# Shaping a nanobody against a Campylobacter concisus sel1 repeat protein

## The starting design

The starting design is a 114-residue nanobody (VHH) that sits across a helical surface and an adjoining loop of a sel1 repeat family protein from Campylobacter concisus. Every structure here, and every gain, loss or neutral effect, is a computational estimate rather than a measurement.

Target sequence, possibly one domain of the protein: MALANFIQEELGDEVQSFAINNTLCNKKYAPGCYNVGWMIERTGGDIGEMMEYYERSCKLGYVGGCARAAWLYEGNFNENRYEQVKKDAKKAKQMRKKACELGDKQSC

Starting binder: QVQLVESGGGLVQAGGSLRLSCAASGSILPTSTAGWYRQAPGKQRELVAAIRVSGRTNYADSVKGRFTLSRDNAKNTVYLQMNSLKPEDTAVYYCNVKANREYWGQGTQVTVSS

Residues are numbered sequentially along each chain, not by an antibody scheme.

In CDR1, the binder's I28 rests on target T43. Binder T31 packs against target M39 and I40 and hydrogen-bonds to T43 and the D46 backbone, while binder T33 also bonds to D46. In CDR2, R52 forms salt bridges with target E49 and E52, V53 nestles among target F18, I40, E49 and Y53, and R56 lies near the target's own like-charged R56. In CDR3, A99 and N100 meet the target's G44–G45 loop.

Each trial makes one binder substitution in the current lead, the best design so far, and is judged against it.

## CDR1 and CDR2 along the helices

Trial 1. What does S27->K do in CDR1?

Result: No appreciable change is predicted, so the lead stays. Serine has no steady contact, whereas lysine lies against target L11 and E14 and forms a salt bridge with E14. The cost of desolvating the charges may cancel the benefit.

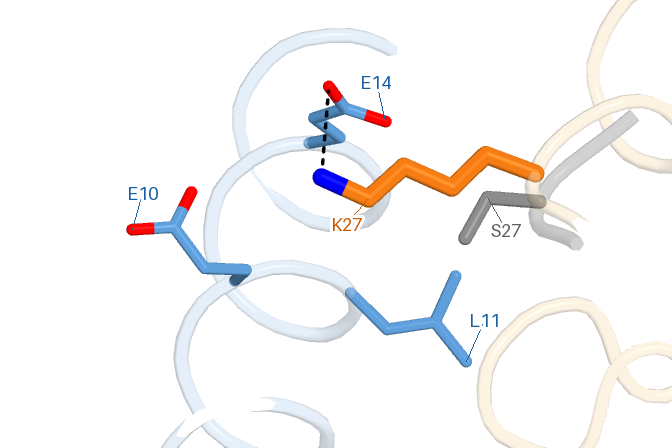
S27->K near target E10, L11 and E14, with the old binder overlaid on the new pose, the old side chain gray, the new one orange and target residues blue. Each close-up shows one of several predicted models, with close polar atoms joined by dashes; the text counts only contacts that most of the models share.

Trial 2. How does V53->A fare in CDR2?

Result: It gives a predicted loss and is dropped. Alanine keeps the backbone hydrogen bond to target E49 but gives up valine's packing on F18, I40, E49 and Y53. New contacts from binder T31 and S54 apparently cannot make up for an underfilled, largely hydrophobic pocket.

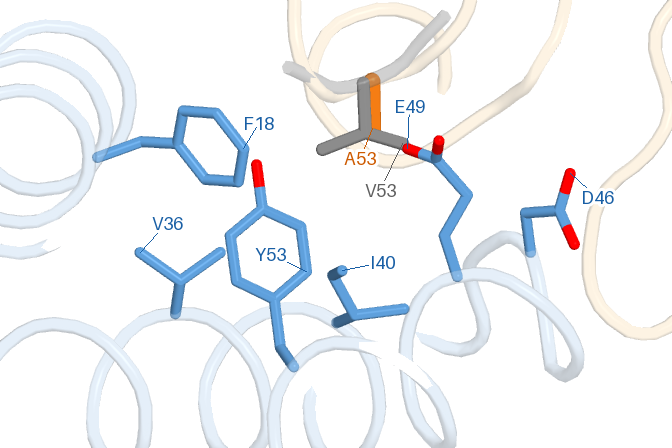
V53->A among target F18, V36, I40, D46, E49 and Y53.

Trial 3. What follows from P30->I in CDR1?

Result: A predicted gain makes this the current lead. Proline only grazes target F18, while isoleucine packs on both V15 and F18, and binder I28 now reaches target L11. Covering these nonpolar side chains probably explains the improvement.

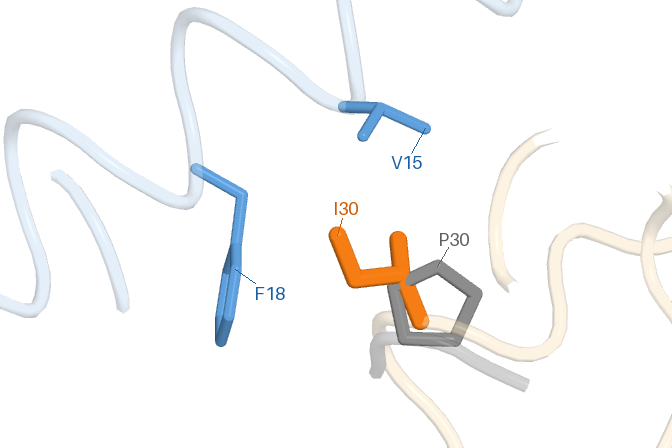
P30->I beside target V15 and F18.

Trial 4. What happens with V53->W in CDR2?

Result: The predicted loss is large, and the lead is unchanged. Valine packs on target F18, I40 and E49, but the tryptophan variant cannot be placed reliably. Its rings may be too big for the pocket.

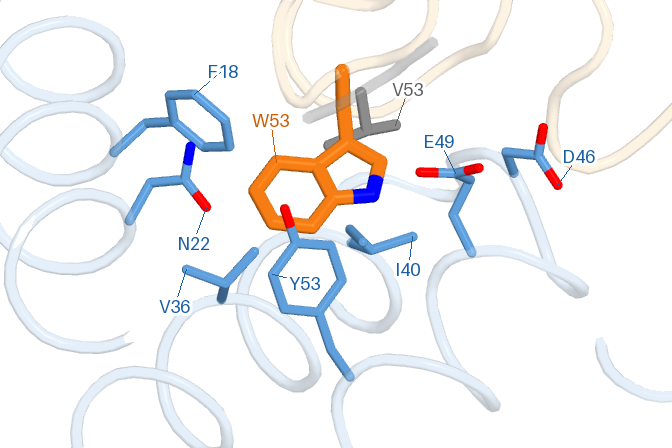
V53->W overlaid on the earlier design's pose, with target F18, N22, V36, I40, D46, E49 and Y53.

Trial 5. Does T33->S matter in CDR1?

Result: The predicted effect is neutral, and threonine stays. Serine preserves the hydrogen bond to target D46 and adds another to E49, without evident benefit.

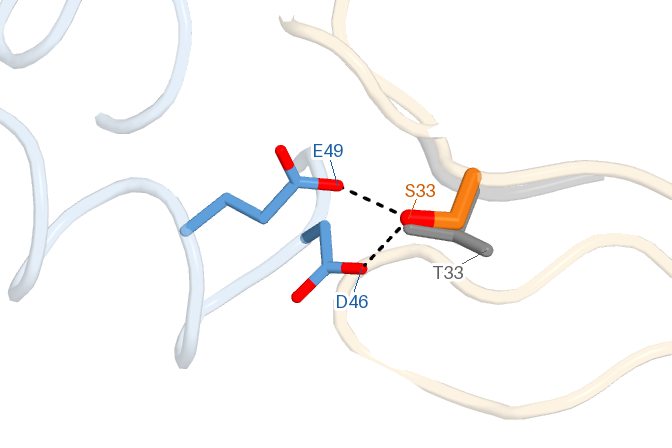
T33->S beside target D46 and E49.

Trial 6. How does V53->I compare in CDR2?

Result: A loss is predicted, so valine remains. Isoleucine keeps valine's contacts and adds target Y53. Elsewhere, binder S27 bonds to target E14, and binder I28 leaves target L11 for G44. One extra carbon may be enough to nudge the binder out of its preferred seat.

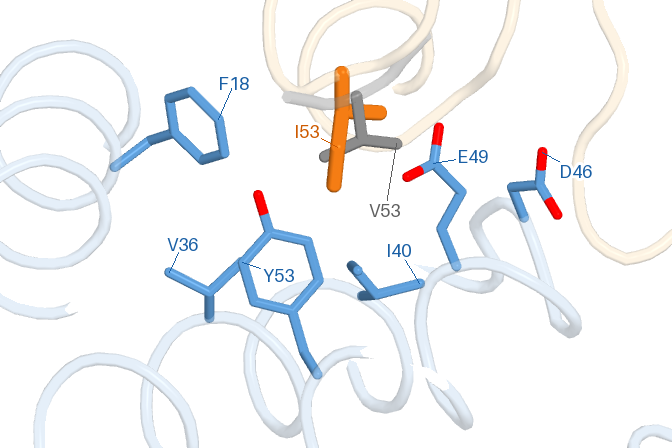
V53->I among target F18, V36, I40, D46, E49 and Y53.

Trial 7. What does I30->K do in CDR1?

Result: This brings a large predicted loss and is discarded. Lysine still touches target V15 and F18 and adds a salt bridge to E14, while binder I28 loses target L11. An ion pair seems poor compensation for placing charge on a hydrophobic patch.

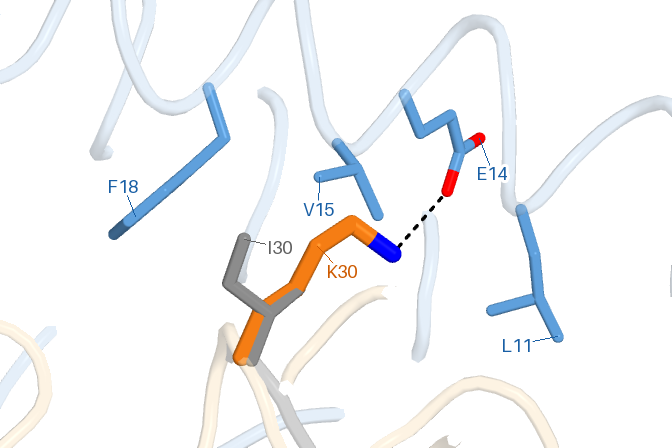
I30->K near target L11, E14, V15 and F18.

Trial 8. What comes of T31->N in CDR1?

Result: Threonine is kept, as the predicted loss is large. Asparagine retains the packing on target I40 and the bonds to T43 and D46, and also packs on T43. Binder I28 again loses target L11. These small shifts do not explain the size of the loss, though a polar amide may suit I40 less than threonine's methyl does.

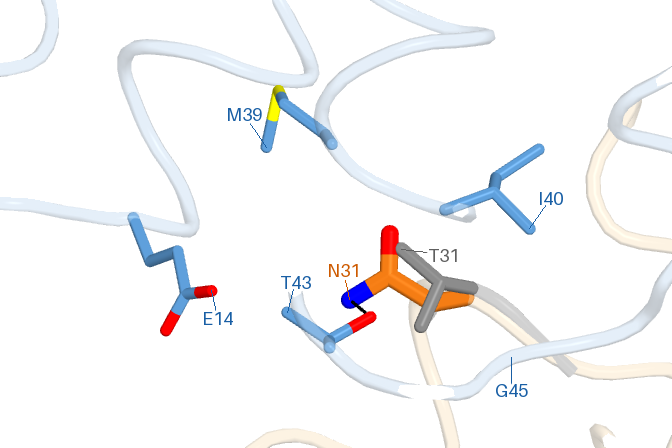
T31->N near target E14, M39, I40, T43 and G45.

## Around the target's G44–D46 loop

Trial 9. How does S32->Y fare in CDR1?

Result: A predicted loss leaves the lead as it is. Serine only brushes target G45 and D46. Tyrosine packs on G45, but binder N100 stops packing on target G44, suggesting that the ring disturbs CDR3's fit.

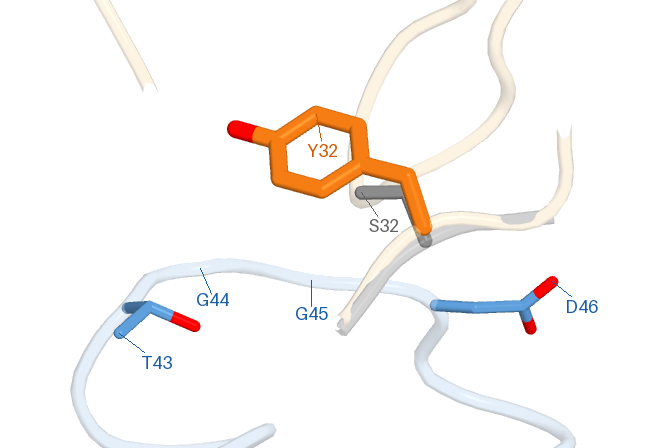
S32->Y beside target T43, G44, G45 and D46.

Trial 10. What does A99->I do in CDR3?

Result: It is set aside after a large predicted loss. Both side chains touch target G45, but with isoleucine, binder N100 loses its packing and backbone hydrogen bond with target G44. Glycines allow a close approach, which the bulkier residue probably blocks.

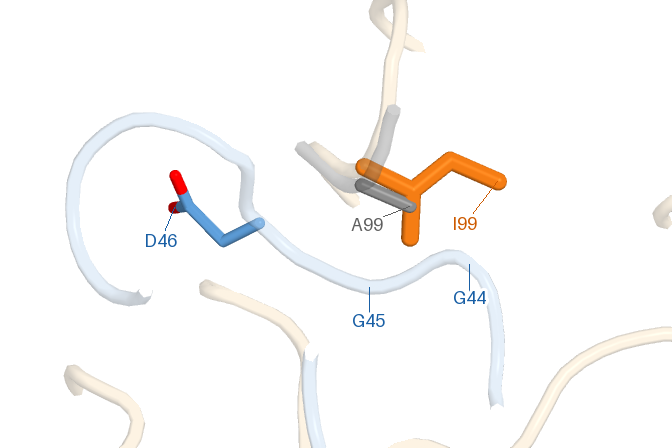
A99->I beside target G44, G45 and D46.

Trial 11. Does R101->K matter in CDR3?

Result: The prediction hardly moves, and arginine stays. It makes only glancing contact with target E83, and lysine has no steady partner, so little seems to be at stake.

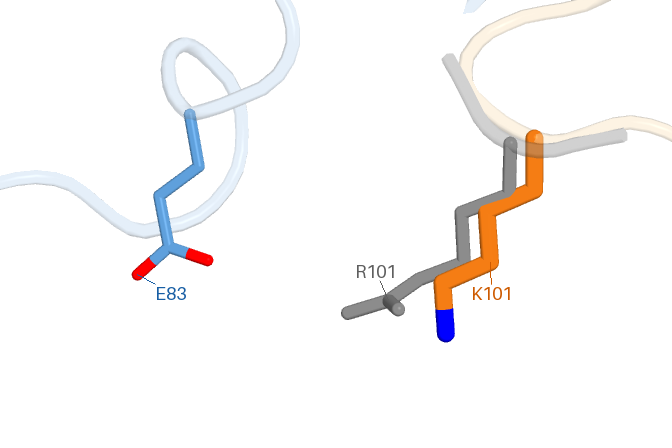
R101->K near target E83.

Trial 12. What follows from T33->V in CDR1?

Result: Neither gain nor loss is predicted, and the lead holds. Valine trades the hydrogen bond to target D46 for packing on D46 and E49. Together with the serine variant, this suggests that the hydroxyl is dispensable.

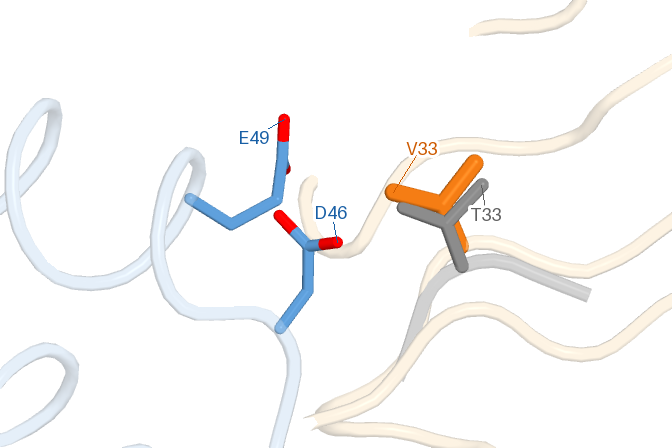
T33->V beside target D46 and E49.

## The helical face and its acidic neighbors

Trial 13. How does I28->F fare in CDR1?

Result: The substitution yields a predicted gain and joins I30 in the current lead. Isoleucine packs only on target L11, whereas phenylalanine spans E10, L11, E14 and T43. Binder I30 shifts from target F18 to E14, and framework N76 meets target L11. The broad ring probably covers more surface, including the glutamates' nonpolar stems.

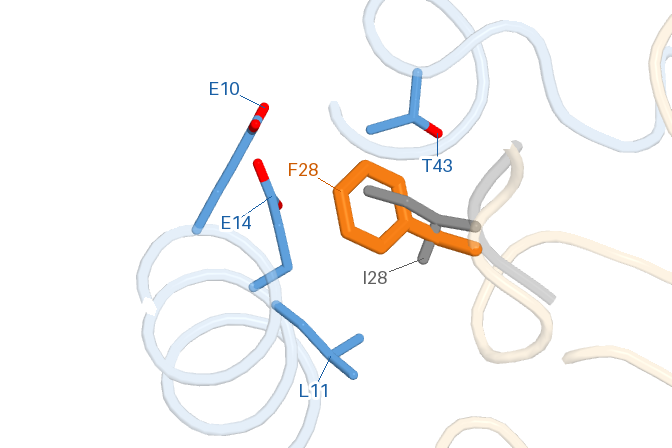
I28->F against target E10, L11, E14 and T43.

Trial 14. What does K98->R do in CDR3?

Result: With no clear predicted change, lysine is retained. Arginine turns a faint contact with target D46 into a salt bridge, but, as at position 27, the added ion pair brings no evident reward.

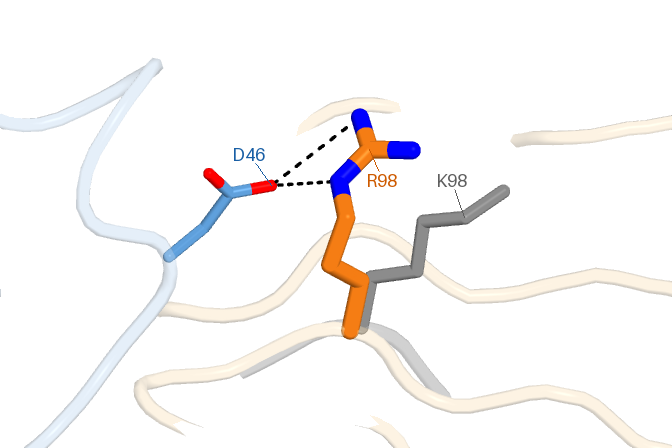
K98->R beside target D46.

Trial 15. What happens with V53->R in CDR2?

Result: The outcome is a large predicted loss, and the lead stands. Valine fits among target F18, I40, E49 and Y53, while the arginine variant has no trustworthy pose. Despite nearby E49, a long, charged side chain is likely a poor match for this pocket.

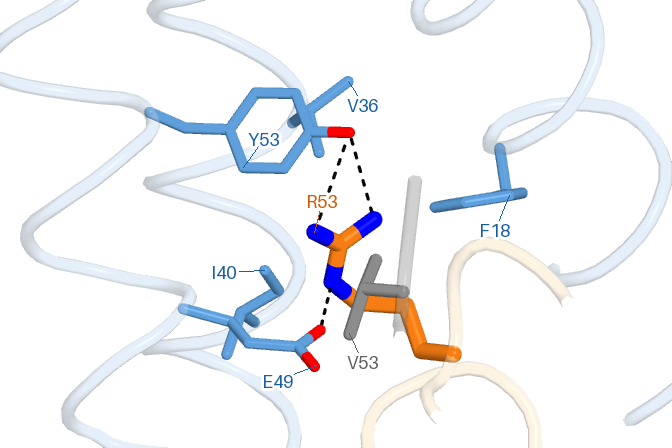
V53->R among target F18, V36, I40, E49 and Y53.

Trial 16. How does T31->W compare in CDR1?

Result: A loss is predicted, so it is not carried forward. Tryptophan keeps target M39, I40 and the D46 backbone bond, adds packing on F18 and T43, and hydrogen-bonds to E14 instead of T43. Binder F28 loses target T43, I30 moves back from target E14 to F18, and S54 gains a backbone bond to target E49. As with asparagine, replacing threonine may unsettle neighboring CDR1 contacts.

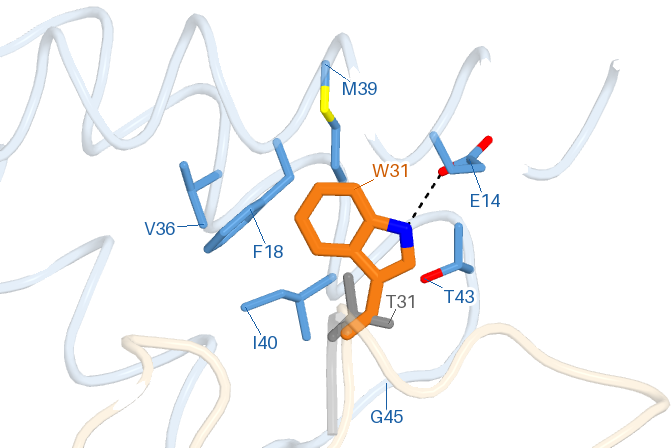
T31->W among target E14, F18, V36, M39, I40, T43 and G45.

## The assembled interface

The best design carries P30->I and I28->F. It shows a large predicted gain over the start, and its interface is modelled with confidence.

Final binder: QVQLVESGGGLVQAGGSLRLSCAASGSFLITSTAGWYRQAPGKQRELVAAIRVSGRTNYADSVKGRFTLSRDNAKNTVYLQMNSLKPEDTAVYYCNVKANREYWGQGTQVTVSS

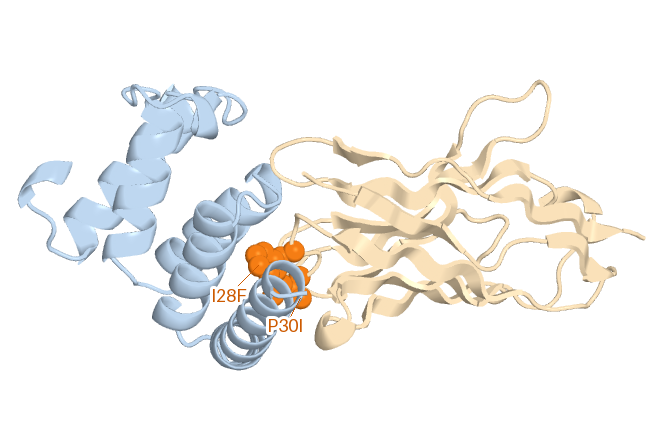
The final complex, with the target pale blue, the binder pale orange and the side chains that differ from the start as orange spheres.

## What this target wants from a binder

The predictions favor hydrophobic CDR1 side chains on the target's E10–F18 stretch: an aromatic ring at binder position 28 and a branched aliphatic residue at 30, with framework N73 and N76 alongside on target V15 and L11.

They also favor close size matching. Binder T31 suits the site by target M39, I40 and T43, and valine at 53 outperforms both smaller and larger replacements. Small residues at 32 and 99 appear to let binder N100 hold the target's G44–G45 backbone. Binder R52 pairs with target E49 and E52, though its contribution is untested.

Binder positions 27, 33, 98 and 101 tolerate the substitutions tried, but extra salt bridges or hydrogen bonds there bring no predicted gain. The things to avoid are charge at 30 or 53, bulk at 32, 53 or 99, and asparagine or tryptophan at 31.